Biochemist: The target is an archaeal transcriptional regulator of the AsnC family, and the binder is an antibody Fv.

Target: MAKISAFLLIQTEVGSERNVYGRLSQIEEVDFLYELFGEWDIIAKVDVESVEALDGFISDNVRTINGVKLTSTVIISR

Starting Fv: VH: EVQLVESGGGLVKPGGSLKLSCAASGFTFSNYSMSWVRQTPEKRLEWVAMIRKRGGKTYYPDSVKGRFTISRDNAKNTLYLQMSSLRSEDTAMYYCARVDEFNALAYWGQGTLVTVSA VL: DIQMTQSPASQSASLGESVTITCLASQTVDLSLAWYQQKPGKSPQLLIYAIDELADGVPSRFSGSGSGTKFSFKISSLQAEDFVSYYCQQSHSRPWTFGGGTKLEIK

Where is the site?

Structural biologist: It covers a helix bearing R18 and Y21, a loop around E28, and strand residues including D31, Y34 and E35. All structures and outcomes here are computed, not measured. H: and L: mark the heavy and light chains, target residues have no prefix, and numbering is sequential along each chain.

Biochemist: What does H:N103E do in CDR-H3, where the asparagine only grazes S25?

Structural biologist: The design ranks lower than the start. Glutamate also just brushes S25, and L:R94 gains a hydrogen bond to the D31 backbone, so the contacts don't explain the drop.

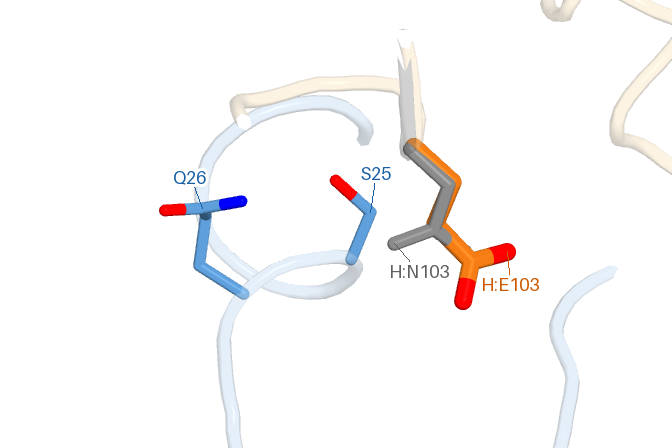
H:N103E beside S25 and Q26, with the old side chain gray, the new one orange and target residues blue. Only one of the repeated predictions is pictured each time, with dashes for its possible hydrogen bonds; the text goes by what most predictions agree on, which may be fewer bonds.

Biochemist: In CDR-L1, L:L31 lies against R18, Y21 and E35. How about L:L31Y?

Structural biologist: It ranks higher and becomes the parent sequence, the base for further swaps. Tyrosine keeps that packing and hydrogen-bonds to E35, while L:H92 gains a bond to Y21. The ring probably preserves leucine's fit while offering the acid a hydroxyl.

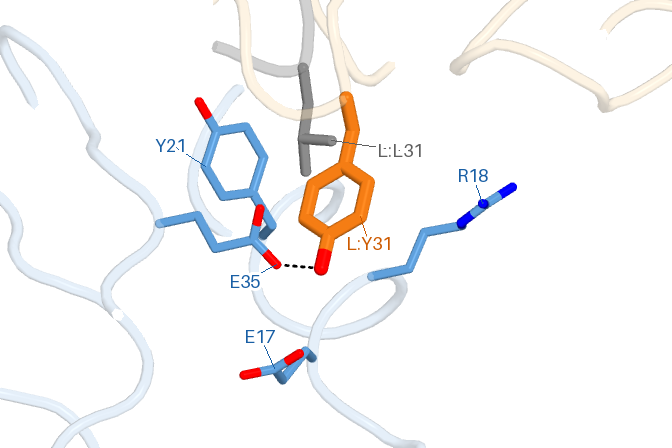
L:L31Y with E17, R18, Y21 and E35.

Biochemist: The backbone of L:A50, in CDR-L2, hydrogen-bonds to R18. What happens with L:A50D?

Structural biologist: That design ranks far lower. Aspartate keeps the bond and forms a salt bridge with R18, but L:E53 loses its own. With L:D52 also nearby, the extra acid may crowd a spot better suited to a small, neutral residue.

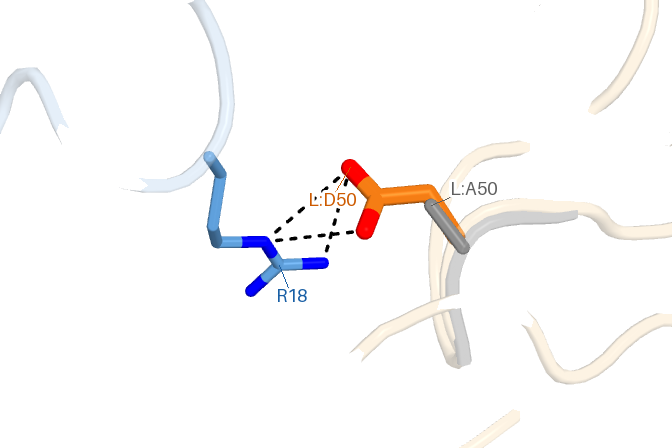
L:A50D next to R18.

Biochemist: And H:E101A/L:A50Q/L:D52R? H:E101 in CDR-H3 rests on G22 and Q26, L:A50 has its backbone bond, and L:D52 pairs with R18.

Structural biologist: Together they rank far lower than the parent sequence. No reliable pose emerges, so the new contacts are unknown. An arginine facing R18 could repel it, but no single swap can be blamed.

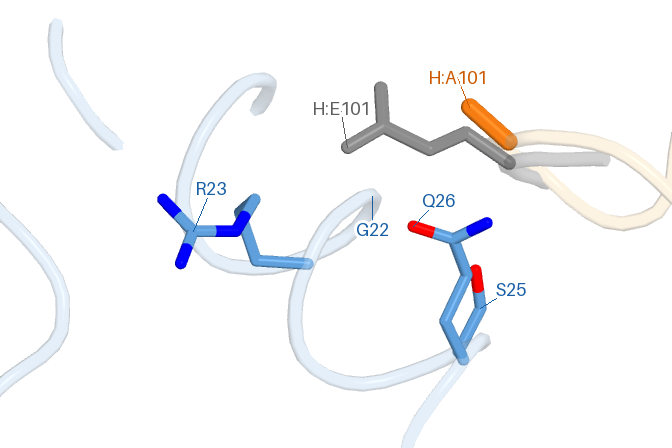
H:E101A laid onto the parent sequence's pose, near G22, R23, S25 and Q26.

Biochemist: H:G56 in CDR-H2 hardly reaches E28. What comes of H:G56Y?

Structural biologist: The ranking is about unchanged, and glycine stays. Tyrosine makes only glancing contact with E28 too, so its ring apparently finds nothing useful to cover.

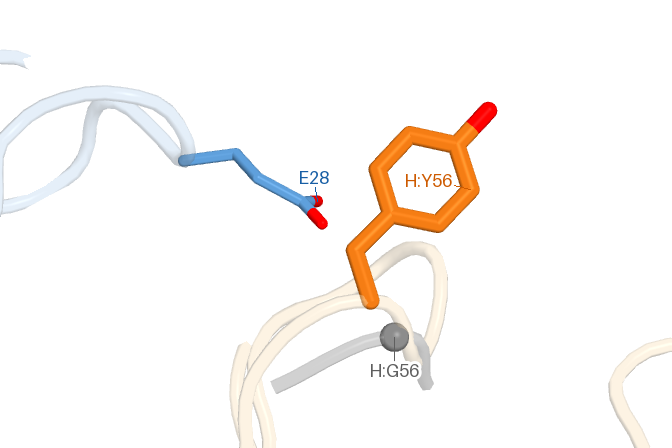
H:G56Y near E28.

Biochemist: L:D30 in CDR-L1 hydrogen-bonds to Y21 and the E35 backbone. It sits against Y21, Y34 and E35, close to E35's like charge. How does L:D30M fare?

Structural biologist: It ranks lower. Methionine keeps the packing and removes the charge, but forfeits those hydrogen bonds. Elsewhere, L:S32 picks up a bond to Y21, and H:K57 loses one to the E28 backbone. Aspartate's polar contacts seem to outweigh any repulsion.

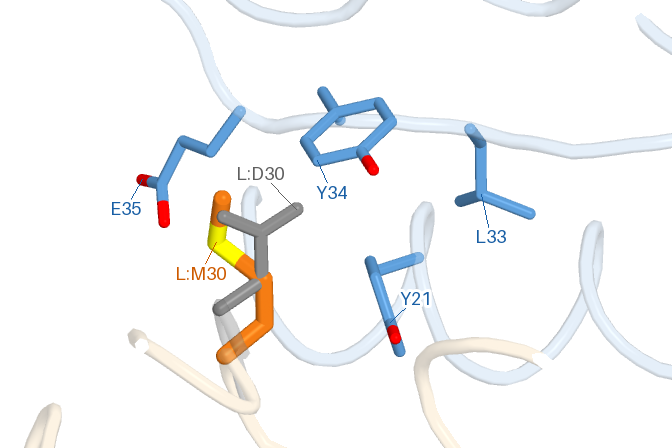
L:D30M among Y21, L33, Y34 and E35.

Biochemist: In CDR-H3, H:F102 presses against R18, Y21 and G22, with its backbone bonded to S25. What about H:F102D?

Structural biologist: This one ranks far lower. The backbone bond survives, but the packing on the helix disappears. Because G22 has no side chain, it likely leaves a shallow surface that a ring can cover and a short carboxylate cannot.

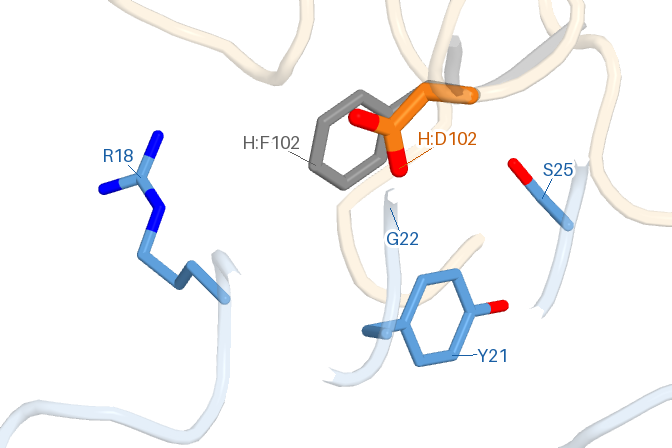
H:F102D with R18, Y21, G22 and S25.

Biochemist: And H:F102L, replacing that same ring on the helix?

Structural biologist: Leucine also ranks far lower. It retains the S25 bond and touches Y21 and G22, but misses R18. Being hydrophobic appears insufficient without phenylalanine's reach or flat face.

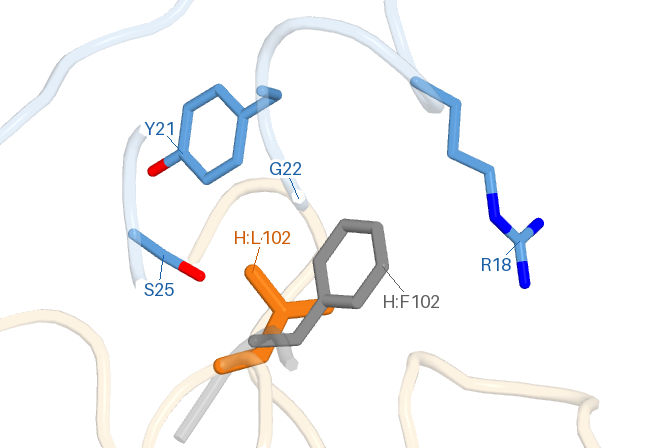
H:F102L with R18, Y21, G22 and S25.

Biochemist: H:R54 in CDR-H2 leans on E28, bonds to it through the backbone, and forms a salt bridge with E29. Where does H:R54A land?

Structural biologist: About level with the parent sequence, which keeps its arginine. Alanine preserves only the backbone bond, suggesting that the salt bridge and side-chain packing add little here.

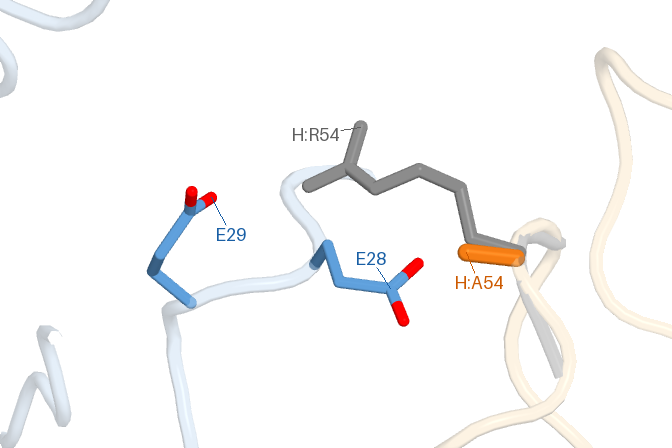
H:R54A beside E28 and E29.

Biochemist: Back at L:D30, with its bonds to Y21 and the E35 backbone, what does L:D30E give?

Structural biologist: A lower-ranking design. Glutamate keeps the charge, the packing and the E35 bond, yet loses the bond to Y21. As with methionine, L:S32 takes up Y21 and H:K57 lets go of the E28 backbone. Both results suggest that aspartate's short reach suits Y21.

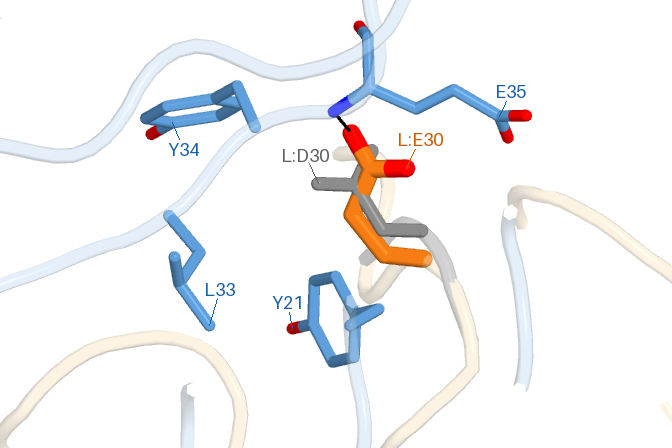
L:D30E among Y21, L33, Y34 and E35.

Biochemist: H:K53 in CDR-H2 only skims Q26 and E28. What is the effect of H:K53L?

Structural biologist: The design ranks higher and takes over as the parent sequence. Leucine settles against E28 and bonds to it through the backbone. H:G56 gains a backbone bond to E28 as well, H:Y59 bonds to D31, and H:K57 trades its E28 bond for packing against D47. Leucine may help seat the whole loop more closely.

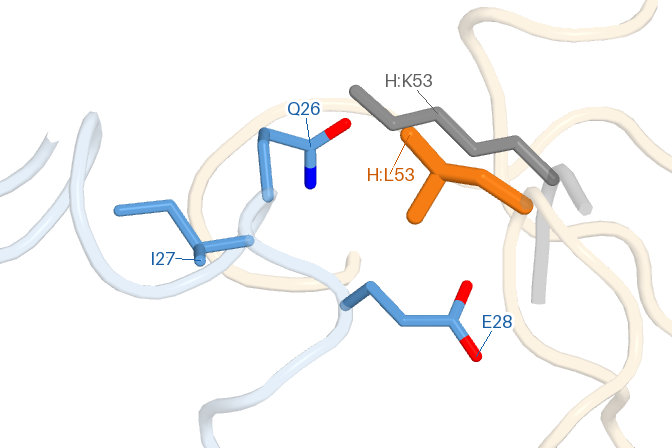
H:K53L alongside Q26, I27 and E28.

Biochemist: In that background, H:R54 still contacts E28 and pairs with E29. How does H:R54H compare?

Structural biologist: It ranks lower, so arginine remains. Histidine holds the E28 contacts but lacks the salt bridge, and H:G56 loses its backbone bond to E28. Since alanine drops that bridge harmlessly in the earlier background, a disturbed loop may be the better explanation.

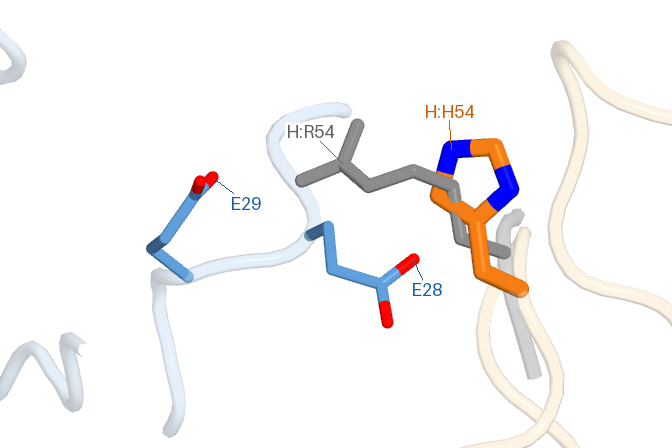
H:R54H beside E28 and E29.

Biochemist: Consider H:D100E/L:S32T/L:R94T. H:D100 in CDR-H3 scarcely meets Q26, and L:S32 in CDR-L1 grazes Y21. L:R94 in CDR-L3 holds D31 by a salt bridge and a bond to its backbone.

Structural biologist: The combination ranks lower. H:E100 gains a backbone bond to Q26 and L:T32 stays marginal, while L:T94 has no lasting contact with the target. Losing the grip on D31 is a plausible cause, though that swap is not isolated.

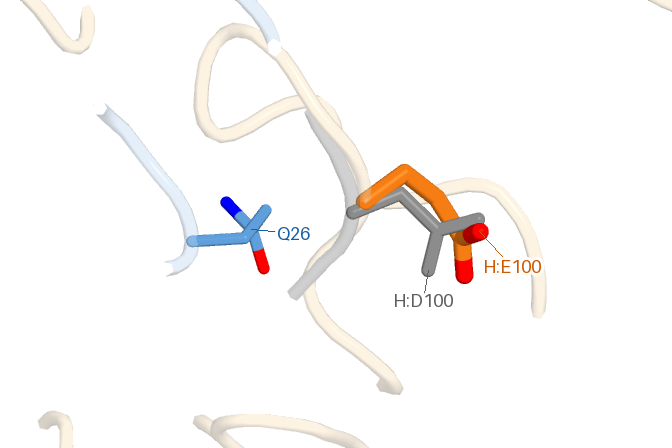
H:D100E near Q26.

Biochemist: What about H:R52K/H:K57H/L:S32E? In CDR-H2, H:R52 lies on E28 and bonds to the S25 and V30 backbones, while H:K57 packs and forms a salt bridge with D47. L:S32 still just grazes Y21.

Structural biologist: This set ranks higher and is carried forward. H:K52 keeps the E28 and V30 contacts but releases S25. H:H57 leaves D47 to nestle against E28, hydrogen-bonding to its side chain and backbone. L:E32 packs against Y21 and bonds to it. Fuller engagement of E28 and Y21 probably helps, but the credit can't be divided.

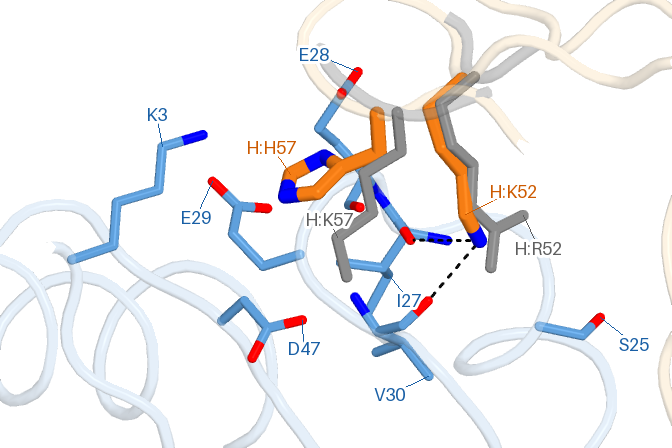
H:R52K/H:K57H with target residues including S25, E28, V30 and D47.

Biochemist: In this parent sequence, H:F102 still covers R18, Y21 and G22. What does H:F102S do?

Structural biologist: Serine ranks far lower. Only its backbone bond to S25 remains, and packing is also lost between H:H57 and E28 and between H:E101 and Q26. As with aspartate and leucine, the smaller side chain seems unable to replace the ring.

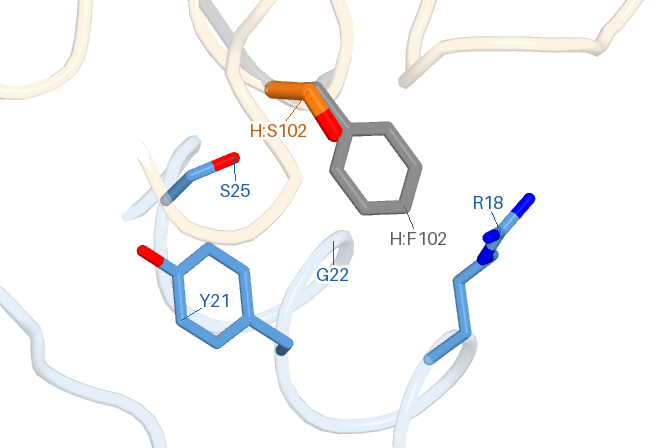
H:F102S with R18, Y21, G22 and S25.

Biochemist: Which design is best overall?

Structural biologist: The one carrying H:R52K/H:K53L/H:K57H/L:L31Y/L:S32E. It ranks far higher than the start, and its interface is predicted with confidence.

Final Fv: VH: EVQLVESGGGLVKPGGSLKLSCAASGFTFSNYSMSWVRQTPEKRLEWVAMIKLRGGHTYYPDSVKGRFTISRDNAKNTLYLQMSSLRSEDTAMYYCARVDEFNALAYWGQGTLVTVSA VL: DIQMTQSPASQSASLGESVTITCLASQTVDYELAWYQQKPGKSPQLLIYAIDELADGVPSRFSGSGSGTKFSFKISSLQAEDFVSYYCQQSHSRPWTFGGGTKLEIK

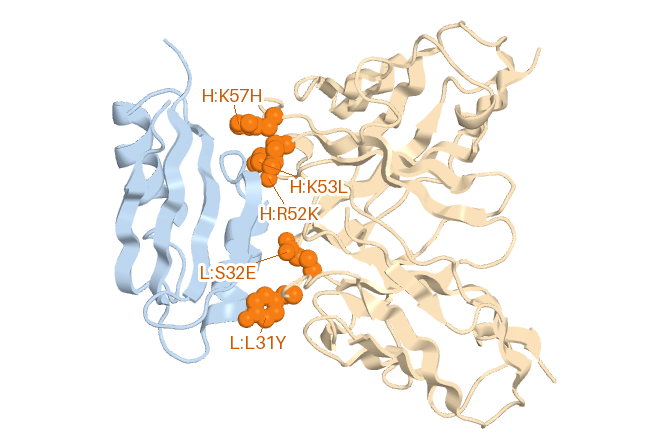
The whole final complex, with the target pale blue, the binder pale orange and side chains that differ from the start as orange spheres.

Biochemist: So what does this target want from a binder?

Structural biologist: On the helix, the predictions favor phenylalanine at H:102, spanning R18, Y21 and G22. Around Y21 and E35 they favor a short aspartate at L:30 and a tyrosine at L:31 that both packs and hydrogen-bonds. At E28 they prefer a closely seated CDR-H2, with leucine at H:53 and bonds from the loop's backbone. H:K52, H:H57 and L:E32 are supported only as a group.

They also favor keeping alanine at L:50, beside the acids L:D52 and L:E53 that pair with R18, and probably arginine at L:94 for D31. The swaps to avoid are smaller, nonaromatic residues at H:102, longer ones at L:30, an acid at L:50 or H:103, and histidine at H:54.